Review of a minibinder designed against an Acinetobacter DUF1877 domain-containing protein

The starting design was a 70-residue helical minibinder that sat with its third and fourth helices against a helix of the target, a DUF1877 domain-containing protein from Acinetobacter. Binding was never measured; every structure and outcome here came from a structure prediction model.

Target sequence: MTRRQLMEASLFLIHPNDLETLILEAETAQSVLESSFIQQSLYLGDTWDAVNRALNPEGQAAQNALQYVIQAEHPLSERIDHPEAVHYNTVVRTDEIQQQLQKLSVDELKKRYQFEVVQTAPEELAQEIRLAELKLIYLQLQDFYRDAARQNLAVLSVFQTRIKPEKLI

Starting design: SKAKKALKKLIETSKNPDIKEEAKEALKFNNLNDKELVIYIFRRIERKVDVKKLDDETKKLIRKIIEEVV

Here is the predicted structure of the unmutated complex.
């Protein structure tokens, strides 16, 4: 089992000036999460991996900004180490991501995911639940990046591990 | 809300005590919109129970809720 299978993801909007402050000062992922600089959040939970695979299918050349939708392009700081990675997308990259997300419909994304879900969730109702979840998350993701681009904001991505499974919510 | 009404119907009609328990707990949430609430509870049900062993009435109701709310 890889570290990514045990992780949950969240995305946050941040003003680029505040991002510069975090780059210089943040020492932990938790301090970023507690920062008053965070303006808007999107919780992806553990569904981030399925969404990321649908956005970036194997065998396609990685030639566009979609590779940075879930895990952002740049590490925030050398001081913040795995497994709780914090990365950011610049305002410019965020706008590029928004443009690419608008070209990829939820129906196309569902088609890509449907092949995987049939193999991993053999019961038809379980497949329907997971496809409904993907649709909801992707629509929220499209809105998140659209809002970011309209406001000229940067994006933070934060991954958190589940070290104590009995406290999972 | 539309989601909470649907969950109450699920509690009334399902014969599965785990589903009843999860739906009752979900009714306590106030910070999720209808779509988020329905997806949240059905993913928890999927993790807790073997969905293929649910009775047909419960499966049909869950599908109907997904179609109507999500």
């Amino acid at each position: 089992m890889t570290r990514r299978q045990l992780m949950e993801a969240s995305l946050f909007l941040i003003h680029p000036n505040d991002l510069e402050t975090l780059i210089l000062e943040a020492e932990t992922a938790q301090s970023v999460l507690e920062s008053s600089f965070i303006q808007q959040s999107l919780y992806l939970g553990d569904t981030w991996d399925a969404v990321n695979r649908a956005l970036n299918p194997e065998g396609q050349a990685a030639q566009n900004a979609l590779q940075y939708v879930i895990q952002a392009e740049h590490p925030l700081s050398e001081r913040i180490d795995h497994p709780e990675a914090v990365h950011y997308n610049t305002v410019v990259r965020t706008d590029e991501i928004q443009q690419q997300l608008q070209k990829l419909s939820v129906d196309e994304l569902k088609k890509r995911y449907q092949f995987e879900v049939v193999q991993t969730a053999p019961e038809e109702l379980a497949q329907e639940i997971r496809l409904a979840e993907l649709k909801l998350i992707y629509l929220q993701l499209q809105d998140f990046y659209r809002d970011a681009a309209r406001q000229n904001l940067a994006v933070l991505s934060v991954f958190q591990t589940r070290i104590k499974p009995e406290k999972l919510i | 809300s539309k989601a909470k009404k649907a969950l109450k119907k699920l509690i009334e009609t399902s014969k599965n005590p785990d589903i009843k328990e999860e739906a009752k707990e979900a009714l306590k949430f106030n910070n999720l919109n209808d779509k988020e609430l329905v997806i949240y509870i059905f993913r928890r049900i999927e993790r807790k129970v073997d969905v293929k062993k649910l009775d047909d009435e419960t499966k049909k109701l869950i599908r109907k809720i997904i179609e109507e709310v999500v």

From the binder's helix 3, Lys35, Ile39 and Phe42 covered a largely nonpolar strip of the target that included Ile129, Ala132 and Leu136, while Glu36 hydrogen-bonded to the target's Gln140. The binder's Arg43, Glu46 and Arg47 formed salt bridges with the target's Glu133, Arg130 and Asp46, respectively. Helix 4 and the loop before it gathered around the target's Leu125, with the binder's Lys59 and Arg63 pairing with nearby glutamates.

1. After K35M, K52E and I62L, predicted binding to the target improved over the starting design. The binder's Met35 (helix 3), Glu52 (loop) and Leu62 (helix 4) kept their predecessors' target partners: Leu136, Glu123 and Leu125, respectively. The pose shifted, however, bringing the binder's Val38, Ile39 and Phe42 against the target's Leu136, Ile137 and Ala132. Ile39 left Ala132 and Glu133, and the binder's Glu36 lost its hydrogen bond. The new nonpolar packing may have helped, though no one substitution could be credited. This variant became the best design so far.

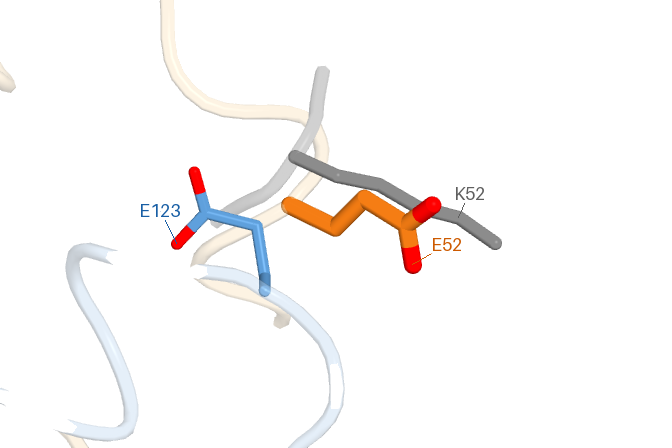
K52E beside the target's Glu123, with the old side chain in gray, the new one in orange and target residues in blue. These views use one predicted model apiece and draw its polar contacts as dashes; a bond that most other predictions lack is treated as absent in the text.

2. Modelling E46Q suggested better binding to the target. In the shifted pose, the binder's Glu46 on helix 3 had touched the target's Ile129 but lay close to the like-charged Glu133. Gln46 kept Ile129, reached Arg130 and hydrogen-bonded to Glu133. A neutral amide of similar size probably turned a repulsion into an attraction, and the substitution was carried forward.

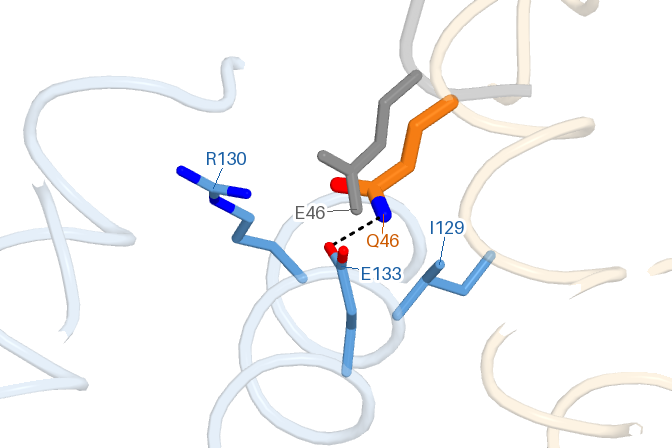
E46Q with the target's Ile129, Arg130 and Glu133.

3. The variant with K24R, L32Y and I65V was expected to bind far less tightly than the best design so far. Binder positions 24 (helix 2) and 65 (helix 4) had no lasting target contact before or after, and Tyr32 in the loop touched the target's Ile169 as leucine had. The binder's Ile39, Phe42 and Gln46 lost contact with the target's Gln140, Ala132 and Arg130, but the contacts did not readily explain so large a drop.

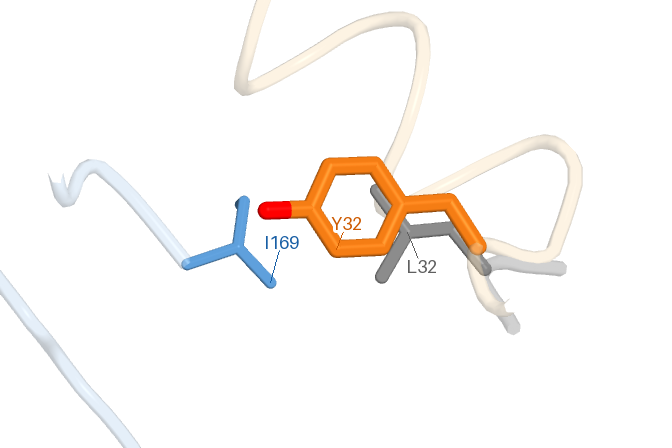
L32Y beside the target's Ile169.

4. With M35Y, K59L and L62F, predicted binding fell sharply. The model could not place this variant reliably. The binder's Met35 had rested on the target's Leu136 and Leu139, while Lys59 and Leu62 in helix 4 met Leu125. Leucine at 59 could not keep the salt bridge to the target's Glu123, and either new ring might have crowded the interface, but these effects were not separable.

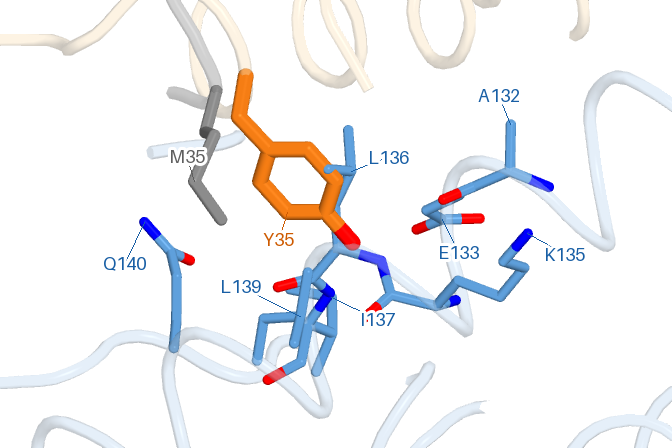
M35Y near the target's Leu136, Leu139 and Gln140, with the variant laid onto the earlier design's pose.

5. The prediction for V69T suggested essentially unchanged binding. The binder's Val69, late in helix 4, had no persistent target partner, and threonine only grazed the target's Leu136. A similarly shaped polar residue seemed tolerable at this margin, but valine was retained.

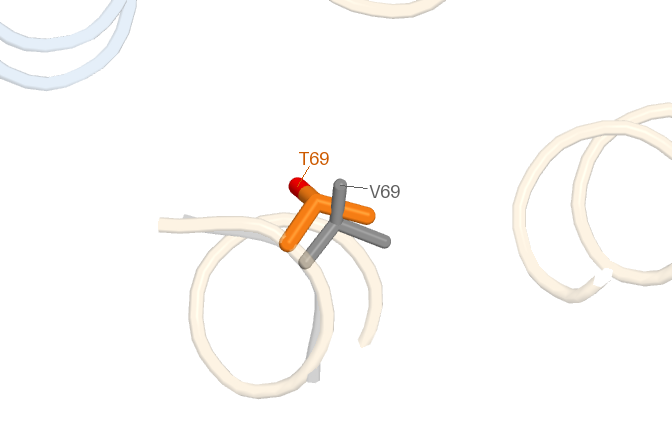
V69T, with no target residue close enough to be drawn.

6. The V70N variant was expected to bind less tightly than the best design so far. The binder's terminal Val70 had nestled against the target's Ala132, Lys135 and Leu136. Asn70 made a backbone hydrogen bond to Lys135 but gave up that packing, suggesting that the spot suited a compact nonpolar group. Farther away, the binder's Leu32 and Tyr40 lost the target's Ile169 and Leu168.

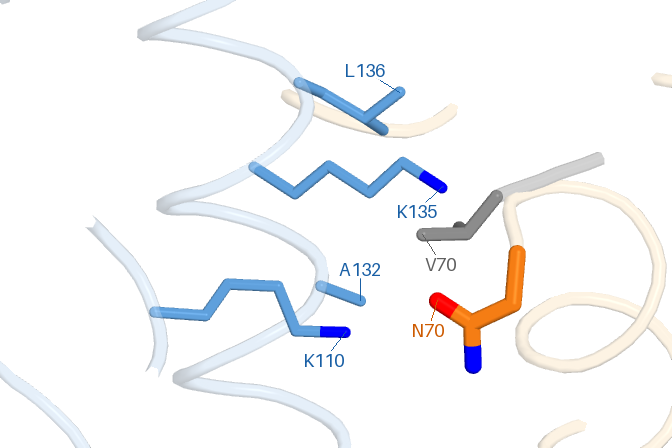
V70N with the target's Ala132, Lys135 and Leu136.

7. After V38A, E52A and L62Q, computed binding was greatly reduced. No dependable pose emerged. The binder's Val38, Glu52 and Leu62 had touched the target's Leu136, Glu123 and Leu125, respectively. Shrinking one nonpolar side chain and making another polar plausibly weakened the cover over both target leucines, although no substitution was isolated.

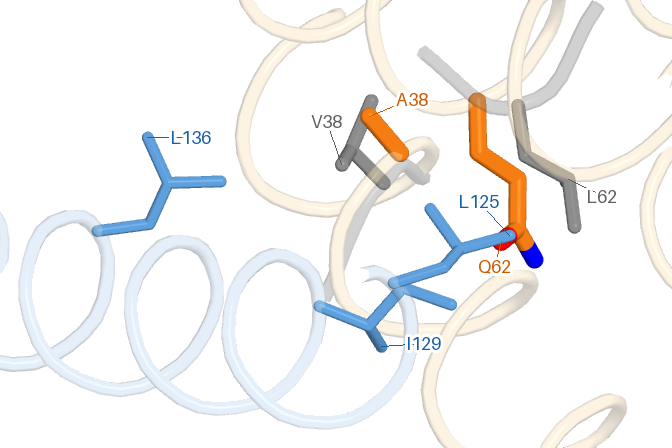
L62Q and V38A with the target's Leu125, Ile129 and Leu136, the variant laid onto the earlier design's pose.

8. Modelling E52K suggested about the same binding as the best design so far. Back in the binder's loop, lysine lay against the target's Glu123 just as glutamate had, without a salt bridge. Charge appeared to matter little here, which made K52E an unlikely source of the first variant's gain. Glu52 stayed.

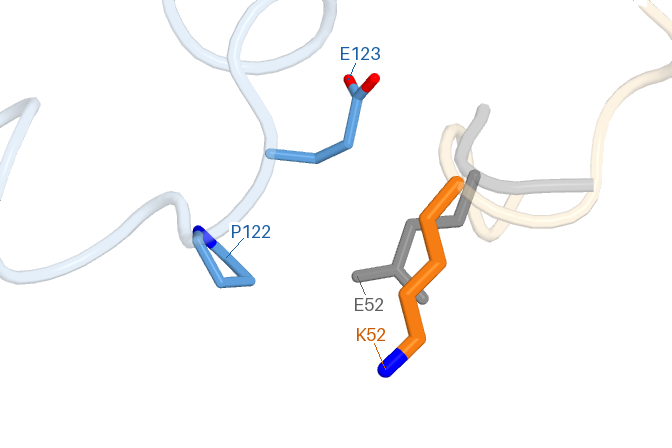
E52K beside the target's Pro122 and Glu123.

9. The variant with E36Q, Y40L and R43Y, all in helix 3, was predicted to bind less tightly. The binder's Arg43 had formed a salt bridge with the target's Glu133 and hydrogen bonds to the backbone of Leu44 and Leu168. Tyrosine there turned to other target residues, hydrogen-bonding to Glu8, Arg162 and the Asp46 backbone. The binder's Leu40 lost the contact that Tyr40 had made with Leu168, while position 36 remained marginal. The new bonds apparently did not make up for these combined losses.

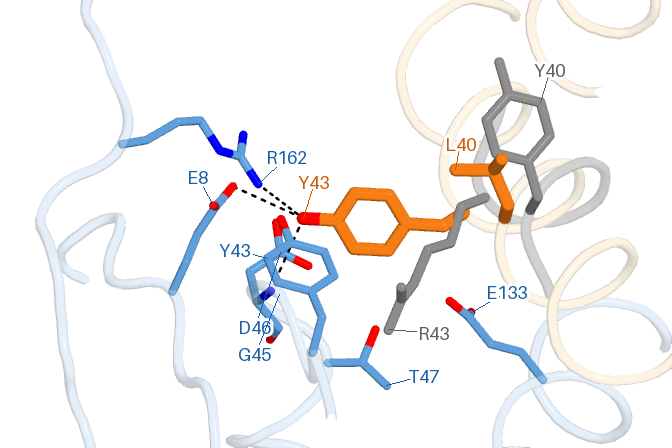
R43Y and Y40L with the target's Glu8, Gly45, Asp46, Glu133 and Arg162.

10. Following M35W, K59R and L62I, predicted binding improved. The binder's Trp35 covered the target's Leu136 and Leu139 as methionine had, and Arg59 preserved both the salt bridge to Glu123 and the contact with Leu125. Ile62, a return to the starting residue, touched the target's Ile129 as well as Leu125. Broader nonpolar coverage with the charge pair intact may explain the gain, though the credit could not be divided. All three were carried forward.

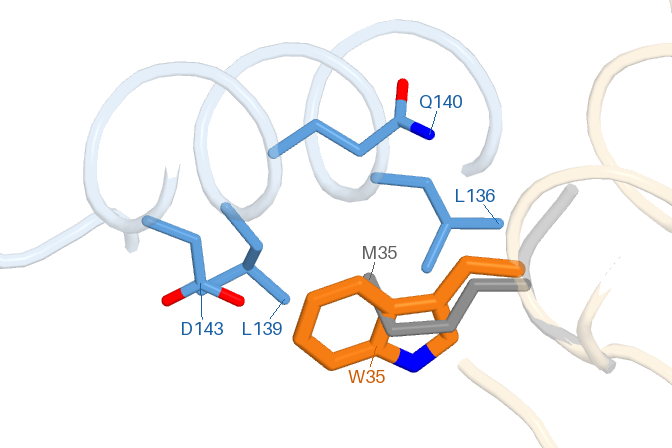
M35W with the target's Leu136, Leu139, Gln140 and Asp143.

11. The prediction for E36D, F42W and L54V suggested much poorer binding. The variant's position on the target was left uncertain. The binder's Glu36 had touched the target's Ile169, Phe42 had sat on Ile129 and Ala132, and Leu54 in the loop had only brushed Leu125. Tryptophan may have been too large for the middle of the interface, but it was never tried alone.

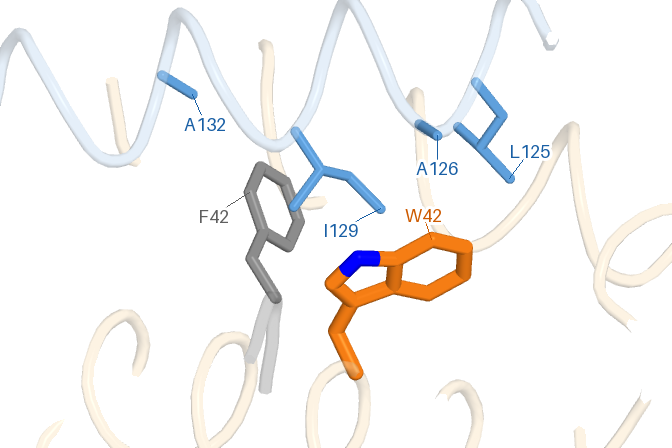
F42W with the target's Leu125, Ala126, Ile129 and Ala132.

12. The variant with E36Q, R43K and K48R was expected to bind less tightly than the best design so far. The binder's Lys43 kept arginine's hydrogen bond to the target's Thr47, but its salt bridge moved from Glu133 to Asp46, and the bonds to the Leu44 and Leu168 backbone vanished. The binder's Gln36, Ile39 and Tyr40 no longer reached the target's Ile169, and Arg48 lost lysine's faint contact with Glu166. Positive charge alone may not replace arginine's branched hydrogen-bonding group, though the other substitutions could have contributed.

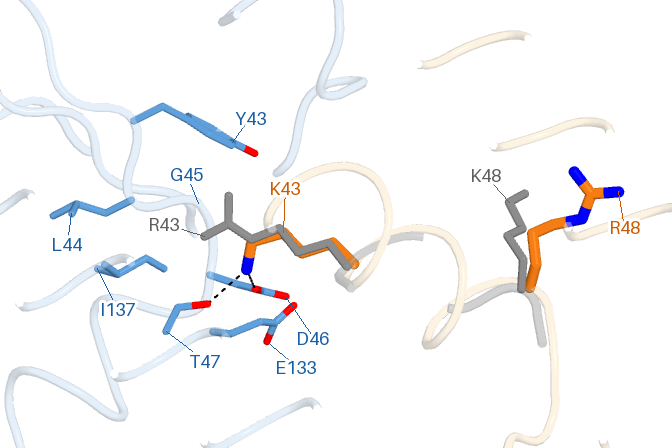
R43K and K48R with the target's Leu44, Asp46, Thr47 and Glu133.

13. After V70W, predicted binding dropped steeply. The binder's Trp70 still touched the target's Ala132 and Lys135, but lost Leu136 and the backbone hydrogen bond to Lys135 that Val70 made in the best design so far. The binder's Ile39 and Arg43 also parted from the target's Ile169 and Leu168. Together with V70N, this implied that the site needed a good fit as well as nonpolar character.

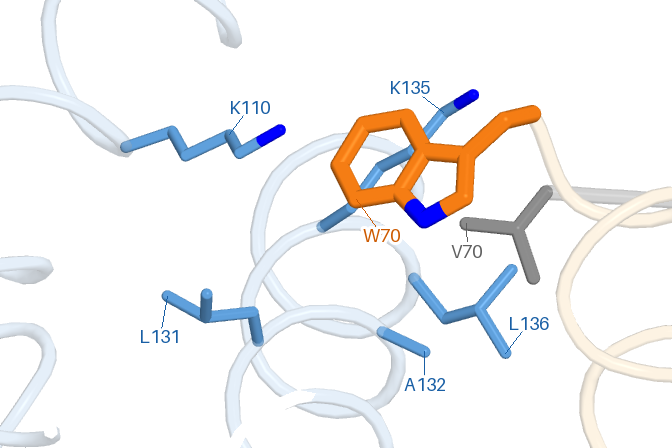
V70W with the target's Leu131, Ala132, Lys135 and Leu136.

14. Modelling R43F suggested far poorer binding. Phenylalanine at binder position 43 leaned on the target's Gly45 and Asp46, with none of arginine's hydrogen bonds or its salt bridge. The binder's Leu32, Ile39 and Tyr40 also lost contacts with the target's tail at Leu168 and Ile169. This single substitution was the clearest sign that Arg43's polar network helped hold that side of the interface together.

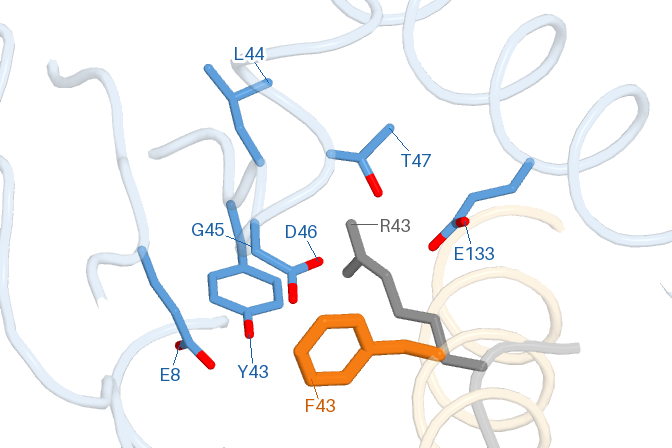
R43F with the target's Leu44, Gly45, Asp46, Thr47 and Glu133.

15. The variant with R47M, R63V and V70I was predicted to bind much less tightly. The model found no trustworthy arrangement for it. The binder's Arg47 (helix 3) and Arg63 (helix 4) had paired with the target's Asp46 and Glu128, and neither replacement could form a salt bridge. That was a plausible cause, although isoleucine might also have disturbed the fit at binder position 70.

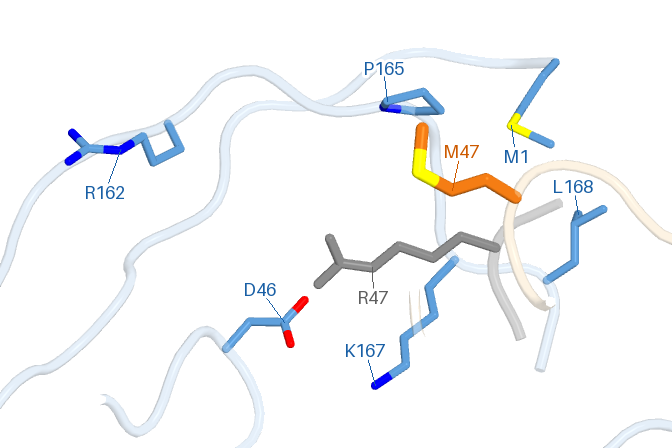
R47M with the target's Asp46, Arg162, Pro165 and Leu168.

16. With V38I, E52I and R63V, computed binding was much weaker. Again the pose was unresolved. The binder's Val38 and Glu52 had touched the target's Leu136 and Glu123, while Arg63 had lain along Leu125 and paired with Glu128. Both variants containing R63V fared very poorly, which pointed to a need for a long basic side chain without proving it.

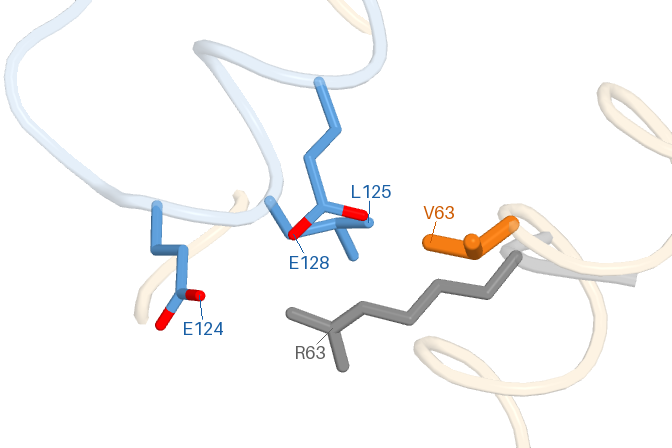
R63V with the target's Glu124, Leu125 and Glu128, the variant laid onto the earlier design's pose.

17. The prediction for R43W, L54E and V69A suggested much poorer binding. The variant could not be positioned with confidence. The binder's Leu54 and Val69 had made little or no target contact, so losing Arg43's network was the likeliest cause, in keeping with R43F. The other substitutions could still have disturbed the binder's own fold.

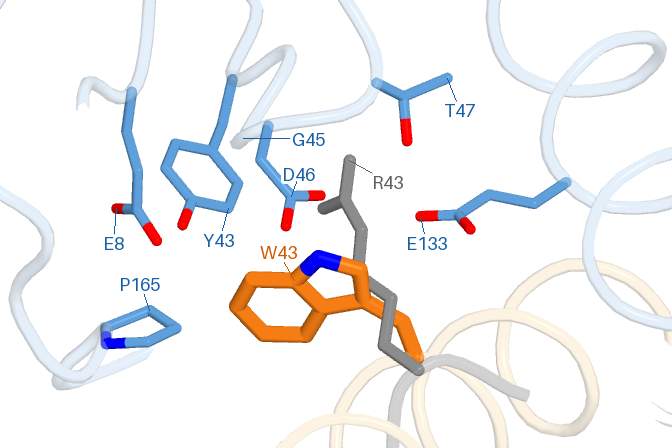
R43W with the target's Gly45, Asp46, Thr47 and Glu133.

18. The I39Q variant was expected to bind less tightly than the best design so far. The binder's Ile39 had fitted among the target's Leu136, Ile137, Gln140 and Ile169. Glutamine kept Leu136 and hydrogen-bonded to Gln140, but lost both isoleucines, and the binder's Arg43 let go of the target's Leu44 and Thr47. A new hydrogen bond seemed a poor exchange for nonpolar packing here.

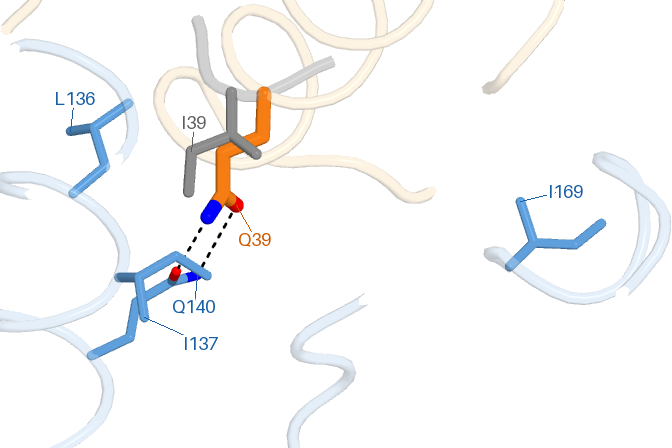
I39Q with the target's Leu136, Ile137, Gln140 and Ile169.

19. After R47M alone, predicted binding was reduced. The binder's Arg47 had paired with the target's Asp46, hydrogen-bonded to the Pro165 backbone and touched Leu168, despite lying near the like-charged Arg162. Methionine held no lasting contact, and the binder's Trp35 also lost the target's Leu136 and Leu139. Arginine's attractions apparently outweighed the nearby repulsion.

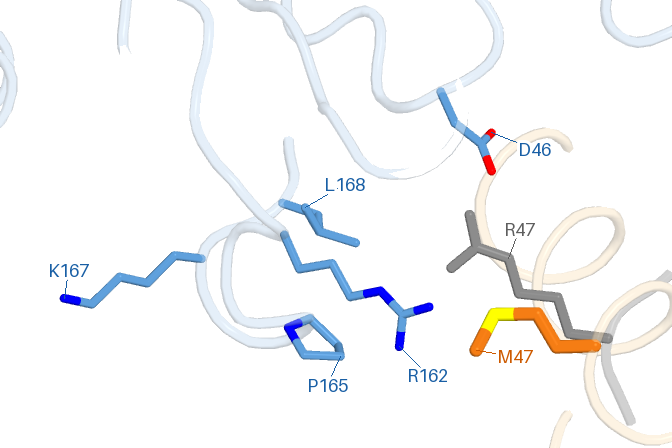
R47M with the target's Asp46, Arg162, Pro165, Lys167 and Leu168.

The best design overall was variant 10, which differed from the start by K35W, E46Q, K52E and K59R. It was predicted to bind far better than the starting design, with a confidently modelled interface.

Final design: SKAKKALKKLIETSKNPDIKEEAKEALKFNNLNDWELVIYIFRRIQRKVDVEKLDDETRKLIRKIIEEVV

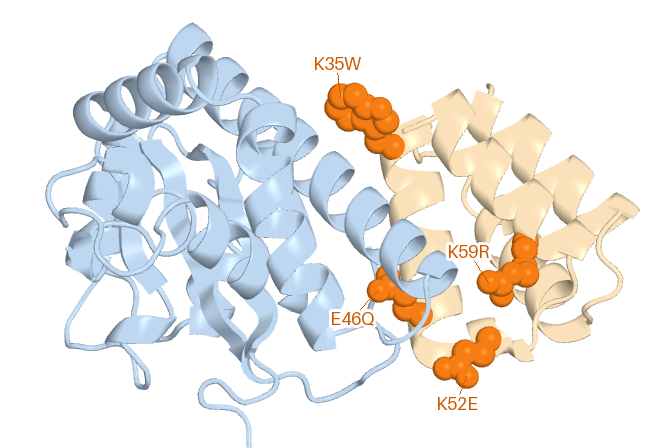
The whole final complex, with the target in pale blue, the binder in pale orange and side chains that differ from the start as orange spheres.

The predictions favored a binder that covered the target's nonpolar strip from Leu125 to Leu139 and also engaged its tail at Leu168 and Ile169. Single substitutions supported arginine at binder position 43, bonded to the target's Glu133, Thr47 and nearby backbone, and arginine at 47, paired with the target's Asp46. They also supported a neutral amide at binder position 46, a nonpolar residue such as isoleucine at 39 and a compact valine at 70.

Evidence from combined substitutions was less direct. It favored keeping the binder's Trp35, Val38, Tyr40, Phe42 and Ile62 for packing, with basic side chains at 59 and 63 facing the target's Glu123 and Glu128. Binder positions 52 and 69 tolerated the changes tried singly. The predictions argued against a negative charge beside the target's Glu133, aromatic rings at binder position 43, a polar or bulky residue at 70, and trading nonpolar contact at 39 for a hydrogen bond.